Q: The target is TusC, a sulfurtransferase complex subunit from Alteromonadaceae, and the binder is a nanobody (VHH) of 120 residues. Residues are numbered sequentially along each chain, not by an antibody scheme.
Target sequence: MATLLIRQTHSPYDSSDASEGLDFALGATNFGHNVIVLFSGRGVLQLLNNQAPPAGTKNHAKRLNLLPLYDIEKCYVCSRSLTDFFPAALSDPTLLMNVVKPIETKEIASLLSQVDHVVTF
Starting nanobody: QVQLVETGGGLVQAGGSLRLSCAASGNIVRFHPMGWFRQAPGKQRELVAAINSAGREKYADSVKGRFTISRDNTKGSVYLQMNSLKPEDTAVYYCAAVYMTSEIDYEEYWGRGTQVTVSS

In silico complex, binder last:
């Protein structure tokens, strides 16, 4: 068993990276790993509550709401990235999905030093 | 096509009990986690309880000791026994399940929801 940090750095729906990162996180728990998810950069746009996905695609927000079913409870969002890429959530917290907890840059650095592997999507 | 259908909701007085049922077409309960979520008006959907294929249960802090999740693997059904209900439990309750279509691909299913209203 390893502790993996999955970094989500891409917006939803622009490419397959966001979906692939989520699939990887879920698969890692099936193999018995401890999984932590961190949303940073444009990845914070995945956290828009109540998304309207493109036709024929899965609703990414509904997928993220299922993380607790796989015991993925440590889900974080970089506070600086919210300021830079999703500032509306700072004014209206209901826009941000409640499955994540904001963390600061120094907390992220501490987290990175504690995990066994970092996989970025 | 897999469908999740919730039943058992309704109006109940505070302190009362309800039992929610979720029936799934197909055999998805056997190999995947299932759970109950709820959403009150103006609030985001939140996990209430979950049960995995090995039978491990998980509960939101707000319902621990009052709610019990259980599963019938032979029927593909999951249940939520809700005791000591409070007005704060008023919400639409949704069944959800995750089904693995390949080693790395997952399909997510949500029910349509059942209303639970707890009057004071």
């Amino acid at each position: 068993m390893a502790t993996l940090l999955i970094r989500q750095t891409h917006s939803p729906y622009d490419s397959s990276d966001a979906s692939e990162g989520l699939d990887f996180a879920l698969g890692a728990t099936n193999f018995g790993h401890n999984v932590i998810v961190l949303f940073s950069g444009r990845g914070v746009l995945q956290l828009l509550n109540n998304q309207a996905p493109p036709a024929g695609t899965k609703n990414h927000a509904k997928r993220l709401n299922l993380l607790p079913l796989y015991d993925i409870e440590k889900c974080y969002v970089c506070s600086r990235s919210l300021t830079d890429f999703f500032p509306a959530a700072l004014s209206d917290p209901t826009l941000l999905m409640n499955v994540v907890k904001p963390i600061e840059t120094k907390e992220i650095a501490s987290l990175l030093s504690q995990v066994d592997h970092v996989v970025t999507f | 096509q897999v469908q999740l259908v919730e039943t058992g909701g309704g109006l109940v007085q505070a302190g009362g009990s309800l039992r929610l049922s979720c029936a799934a077409s197909g055999n998805i309960v056997r190999f995947h986690p299932m759970g109950w979520f709820r959403q009150a008006p103006g609030k985001q959907r939140e996990l209430v309880a979950a049960i995995n294929s090995a039978g491990r249960e998980k509960y939101a802090d707000s319902v621990k000791g009052r709610f019990t999740i259980s599963r019938d693997n032979t029927k593909g059904s999951v249940y939520l026994q809700m005791n000591s209900l409070k007005p704060e439990d008023t919400a639409v309750y949704y069944c959800a399940a995750v089904y693995m279509t390949s080693e790395i691909d997952y399909e997510e299913y949500w029910g349509r929801g059942t209303q639970v209203t707890v009057s004071s």
Where on the target does this nanobody sit?

A: Its site combines helical residues, among them Leu26, Asn65, Leu66, Leu69 and Tyr70, with loop residues such as Lys58, Asp71 and Asn98. It is partly greasy and partly charged. In the nanobody's framework, Phe37 lies against the target's Asn65, Leu66 and Leu69, Leu47 meets Pro68, and Gln44 hydrogen-bonds to the backbone of Leu96 and Asn98. CDR3 supplies Val98, Tyr106 and Glu108. Everything here, structures and outcomes alike, is computed rather than measured: binding is predicted from a model's interface score.

Q: The first step is Tyr106Trp + Glu108Asp. What do the old residues do, and what follows?

A: Tyr106 touches the target's Leu26 and Tyr70 and hydrogen-bonds to Asn30 and to the backbone of Leu26 and Gly27. Glu108 forms salt bridges with Lys58 and Arg63 and lies against Leu66. The pair is inferior by the score, so the starting design remains the running best. Neither new side chain is placed reliably, and the contacts cannot say which replacement does the harm.

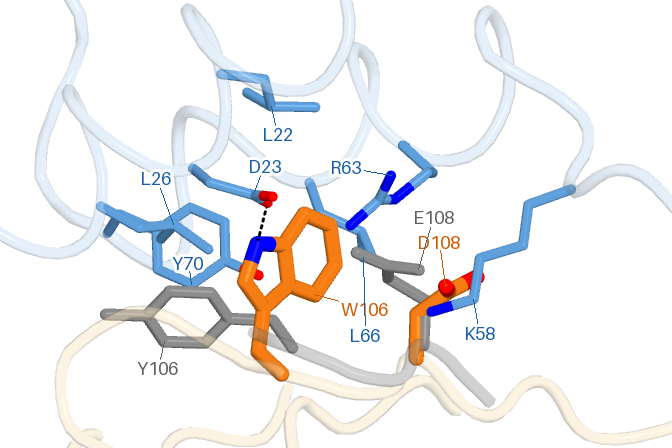
Tyr106Trp + Glu108Asp, with old side chains gray, new ones orange and target residues, including Lys58, Arg63 and Tyr70, blue. Only one of the repeated predictions is pictured each time, with dashes for its possible hydrogen bonds; a bond that most other predictions lack is treated as absent in the text.

Q: Next, Ala96Tyr + Val98Tyr, also in CDR3?

A: Ala96 only grazes the target's Leu66 and Leu69, while Val98 rests on Tyr70. Predicted binding is far weaker, and the running best stands. The model gives no trustworthy position for either tyrosine. Two large aromatic side chains may be too bulky here, though the step doesn't separate them.

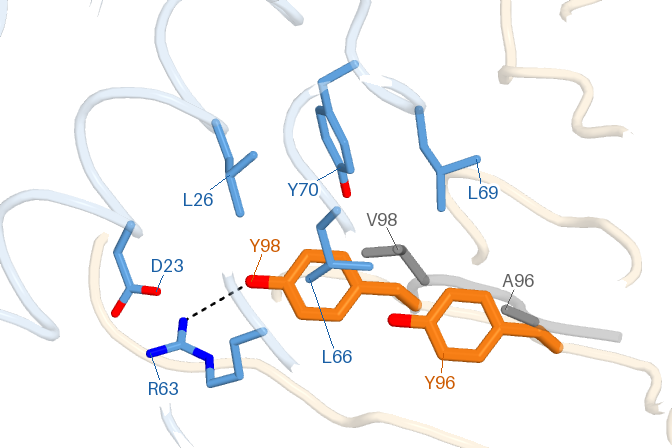
Val98Tyr + Ala96Tyr beside the target's Leu66, Leu69 and Tyr70.

Q: What about Ala50Gly + Tyr106Leu?

A: Ala50, in CDR2, has a slight contact with the target's Leu69; Tyr106 has the contacts already described. By the score this step is level with the running best, which is kept. Gly50 still grazes Leu69, and Leu106 keeps only Leu26. The lost hydrogen bonds carry no visible penalty, and the contacts don't explain why.

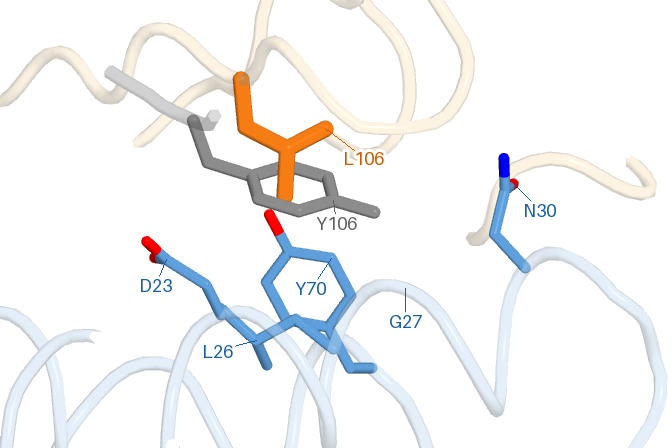
Tyr106Leu near the target's Leu26, Asn30 and Tyr70.

Q: Now Val98Asp + Glu108Asp. How does an acid at 98 fare?

A: The residues replaced are Val98, against the target's Tyr70, and Glu108, paired with Lys58 and Arg63. The result is far inferior by the score, and neither aspartate is modelled with confidence. The running best is unchanged. A charge at 98 probably suits the nearby leucines and Tyr70 poorly, but Glu108Asp may contribute.

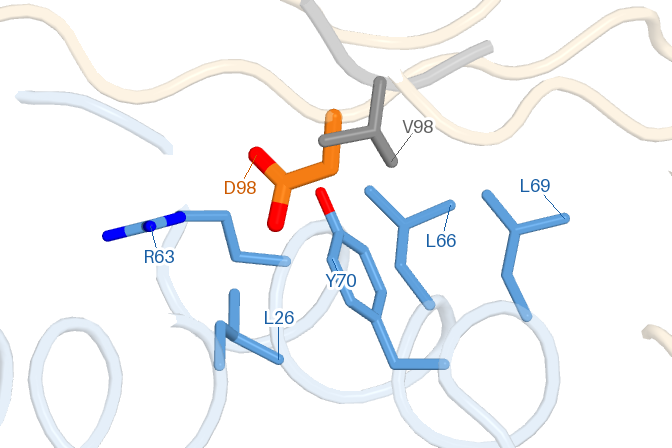
Val98Asp near the target's Leu66, Leu69 and Tyr70.

Q: And Met100Val + Glu108Gly?

A: Met100 makes a marginal contact with the target's Asn30, and Glu108 holds its salt bridges to Lys58 and Arg63. Predicted binding is weaker, so neither replacement is kept. Both new residues lack a dependable placement. Glycine has no side chain to replace what Glu108 offers, which is a likely part of the loss.

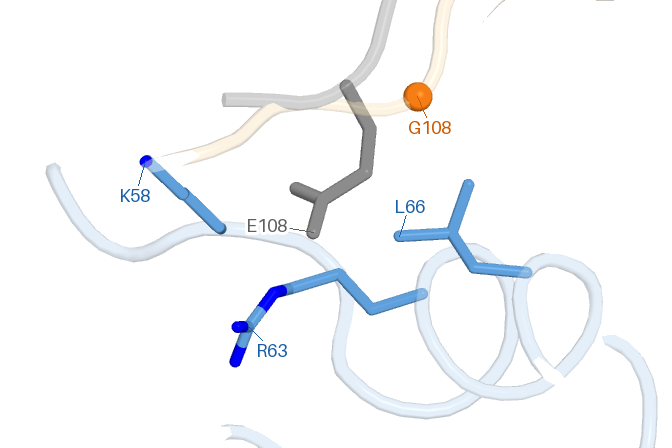
Glu108Gly near the target's Lys58, Arg63 and Leu66.

Q: Next is Val98Trp + Glu107Leu. What is at stake?

A: Val98's contact with the target's Tyr70, and a faint one between Glu107 and the target's Lys58. The step is far inferior by the score, and the running best holds. No reliable position emerges for Trp98 or Leu107. Tryptophan's bulk at 98 is a plausible problem, but losing the acid at 107 could also matter.

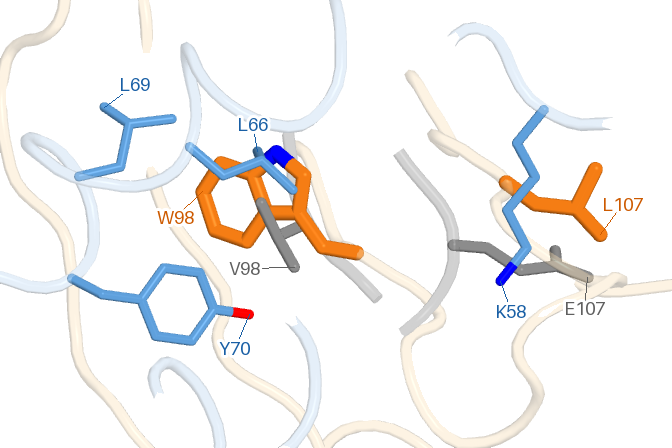
Val98Trp + Glu107Leu near the target's Lys58, Leu69 and Tyr70.

Q: Glu108Ile comes alone. Does it matter that the salt bridges go?

A: Glu108 gives up its pairing with the target's Lys58 and Arg63, yet predicted binding is far stronger. Glu108Ile becomes part of the running best. Ile108 settles against Asn65 and Leu66, probably because a nonpolar side chain suits the leucine better than an acid does. Nearby, Val98 gains Leu69, while Phe37 and Trp110 lose their contacts with Leu66.

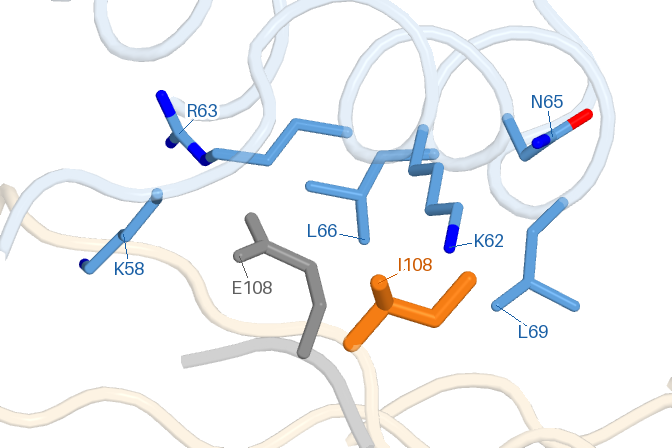
Glu108Ile near the target's Lys58, Arg63, Asn65 and Leu66.

Q: Then Ile108Ala tests the same position with a smaller side chain?

A: Yes, and it removes most of what reaches the target's Asn65 and Leu66. The design is far inferior by the score, so Ile108 stays. Ala108 isn't confidently placed. Since this replacement stands alone, the size of the nonpolar side chain at 108 appears to matter.

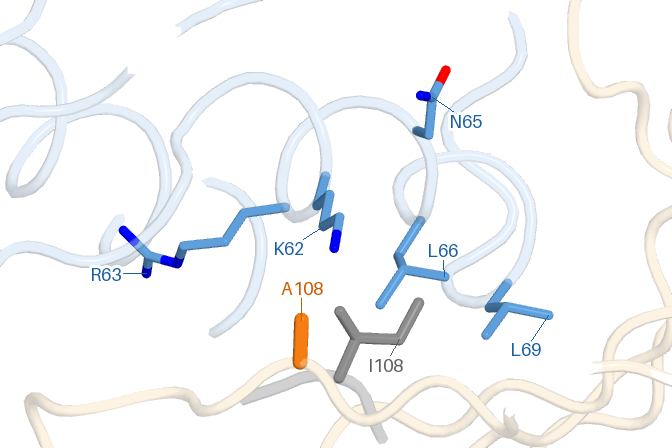
Ile108Ala near the target's Asn65, Leu66 and Leu69.

Q: What of Asp105Asn + Tyr106Leu?

A: In the running best, Asp105 sits near the target's Asp23, both negative. Tyr106 touches Asp23, Leu26, Gly27 and Tyr70, and its backbone hydrogen-bonds to Asp23 and Arg63. Predicted binding is far weaker, and the pair is dropped. Asn105 makes slight contact with Lys58 and Arg63; Leu106 keeps Leu26, Tyr70 and the backbone bond to Arg63. Losing the aromatic ring may hurt, but Tyr106Leu was tolerated in the starting design, so any cost depends on the surroundings.

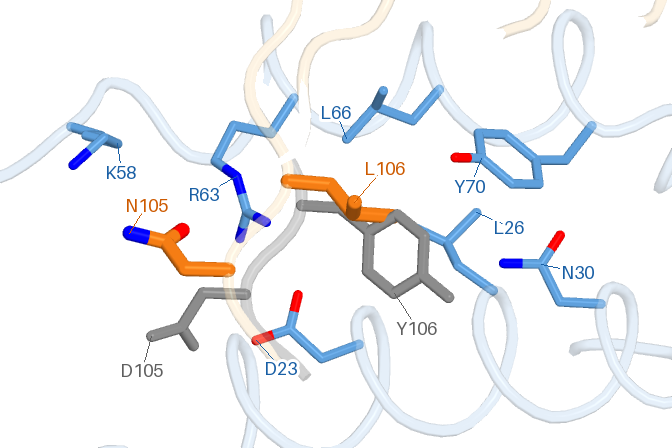
Tyr106Leu + Asp105Asn near the target's Asp23, Leu26, Arg63 and Tyr70.

Q: The next step is Val98Ser + Glu107Asp?

A: Val98 now lies against the target's Leu66, Leu69 and Tyr70, and Glu107 forms a salt bridge with Lys58. Together the replacements are superior by the score, and both are carried forward. Ser98 hydrogen-bonds to Tyr70, and Asp107 still touches Lys58. A small polar residue may suit Tyr70, though the pair cannot be split.

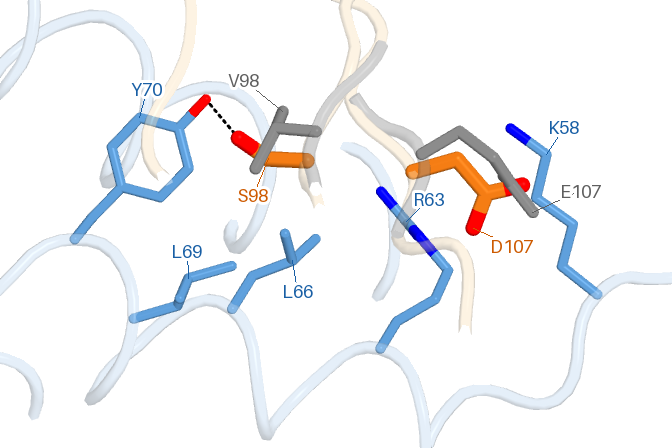
Val98Ser + Glu107Asp near the target's Lys58, Leu66, Leu69 and Tyr70.

Q: Asp105Asn returns, this time by itself. What changes?

A: Asp105 is near the target's like-charged Asp23 but also pairs with Lys58. By the score nothing much changes, and the running best keeps Asp105. Asn105 hydrogen-bonds to Asp23 instead. Easing the repulsion and losing the salt bridge may roughly cancel.

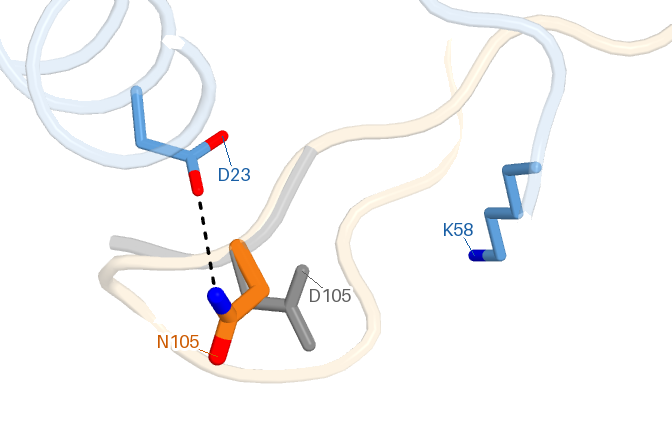
Asp105Asn near the target's Asp23 and Lys58.

Q: Next, Lys58His + Asp105Arg, the first being the nanobody's own Lys58?

A: Yes, in CDR2, where it forms salt bridges with the target's Asp71 and Glu73. Asp105 is as before. Predicted binding is stronger, and both replacements join the running best. His58 touches Asp71 and hydrogen-bonds to the backbone of Pro68; Arg105 lies along Arg63 despite their like charge. These contacts don't clearly account for the gain, or show which replacement brings it.

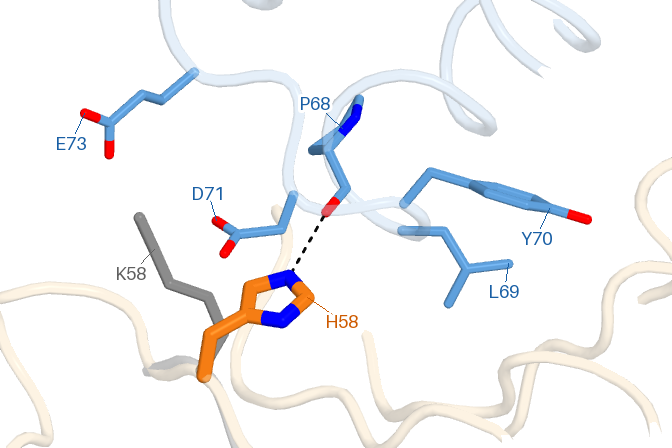
Lys58His near the target's Pro68, Asp71 and Glu73.

Q: How does Ser98Leu + Arg105Asp do?

A: It gives up Ser98's hydrogen bond to the target's Tyr70 and Arg105's contact with Arg63. The result is far inferior by the score, so Ser98 and Arg105 remain. Neither new residue has a credible modelled position. Leucine is larger than serine and cannot hydrogen-bond to Tyr70 through its side chain, a possible reason, but the return of Asp105 clouds it.

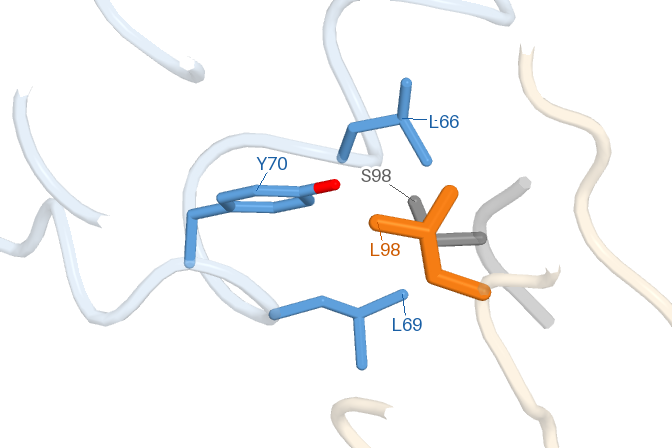
Ser98Leu near the target's Leu66, Leu69 and Tyr70.

Q: And Tyr106Phe, which takes away only a hydroxyl?

A: Tyr106 uses its side chain to hydrogen-bond to the target's Asn30. Even so, predicted binding is essentially unchanged, and tyrosine stays in the running best. Phe106 keeps the contacts with Asp23, Leu26, Gly27 and Tyr70, along with both backbone hydrogen bonds. The retained aromatic ring probably explains the tolerance.

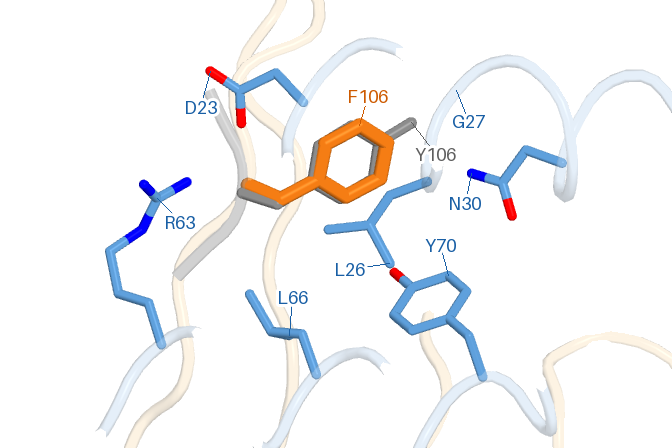
Tyr106Phe near the target's Asp23, Leu26, Asn30 and Tyr70.

Q: What about His58Lys + Ser98Val?

A: His58 holds the backbone of Pro68 and touches Asp71; Ser98 bonds to Tyr70. The pair is inferior by the score and is not adopted. Yet Lys58 regains salt bridges with the target's Asp71 and Glu73, and Val98 touches Leu66, Leu69 and Tyr70. The added contacts don't explain the loss; Val98's inability to make serine's hydrogen bond may contribute.

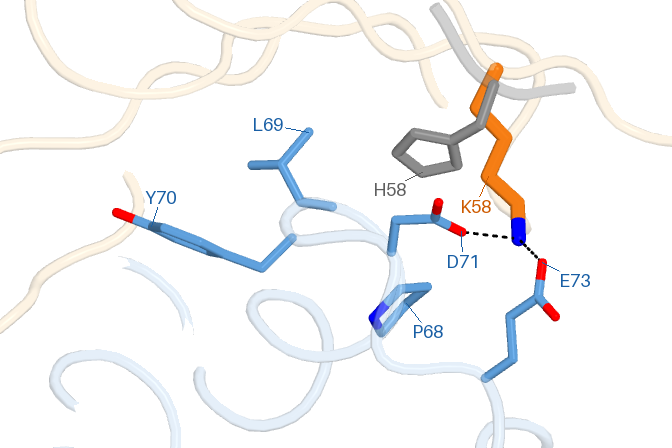
His58Lys near the target's Pro68, Asp71 and Glu73.

Q: Which design is best overall, then?

A: The one carrying Lys58His, Val98Ser, Asp105Arg, Glu107Asp and Glu108Ile. It is far superior to the start by the score, and its interface is modelled with confidence.
Final nanobody: QVQLVETGGGLVQAGGSLRLSCAASGNIVRFHPMGWFRQAPGKQRELVAAINSAGREHYADSVKGRFTISRDNTKGSVYLQMNSLKPEDTAVYYCAASYMTSEIRYDIYWGRGTQVTVSS

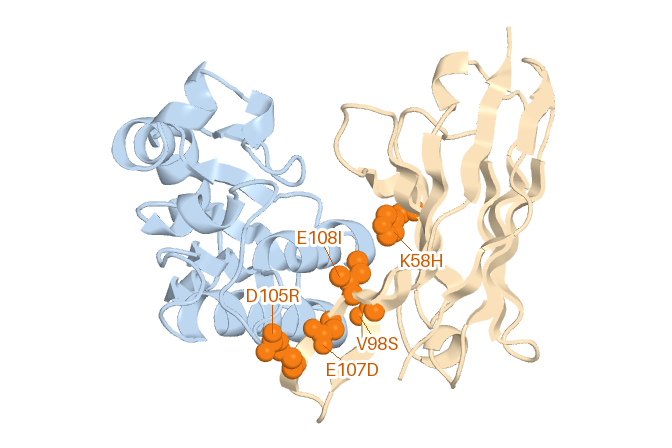
The whole final complex, with the target pale blue, the nanobody pale orange and the side chains that differ from the start shown as orange spheres.

Q: What does this target want from a binder?

A: The clearest preference is at nanobody position 108: the predictions favor a sizeable nonpolar side chain, such as isoleucine, against the target's Asn65, Leu66 and Leu69. Alanine fails there on its own, and aspartate and glycine do poorly in pairs. At 98, facing Tyr70, they favor small, polar and uncharged serine over bulky aromatics, leucine or an acid, although every test there was paired. At 106, an aromatic ring looks the safer choice: phenylalanine matches tyrosine, while leucine's effect varies with its surroundings.

Other preferences are less certain. Asp107 pairs with the target's Lys58 and Arg63 in the final model, and His58 and Arg105 came in together, so none has been credited alone. Phe37, Gln44 and Leu47 hold the framework side of the interface but were never varied. Finally, adding contacts or salt bridges is not enough by itself: by these predictions, trading Glu108's salt bridges for a nonpolar fit is a large gain.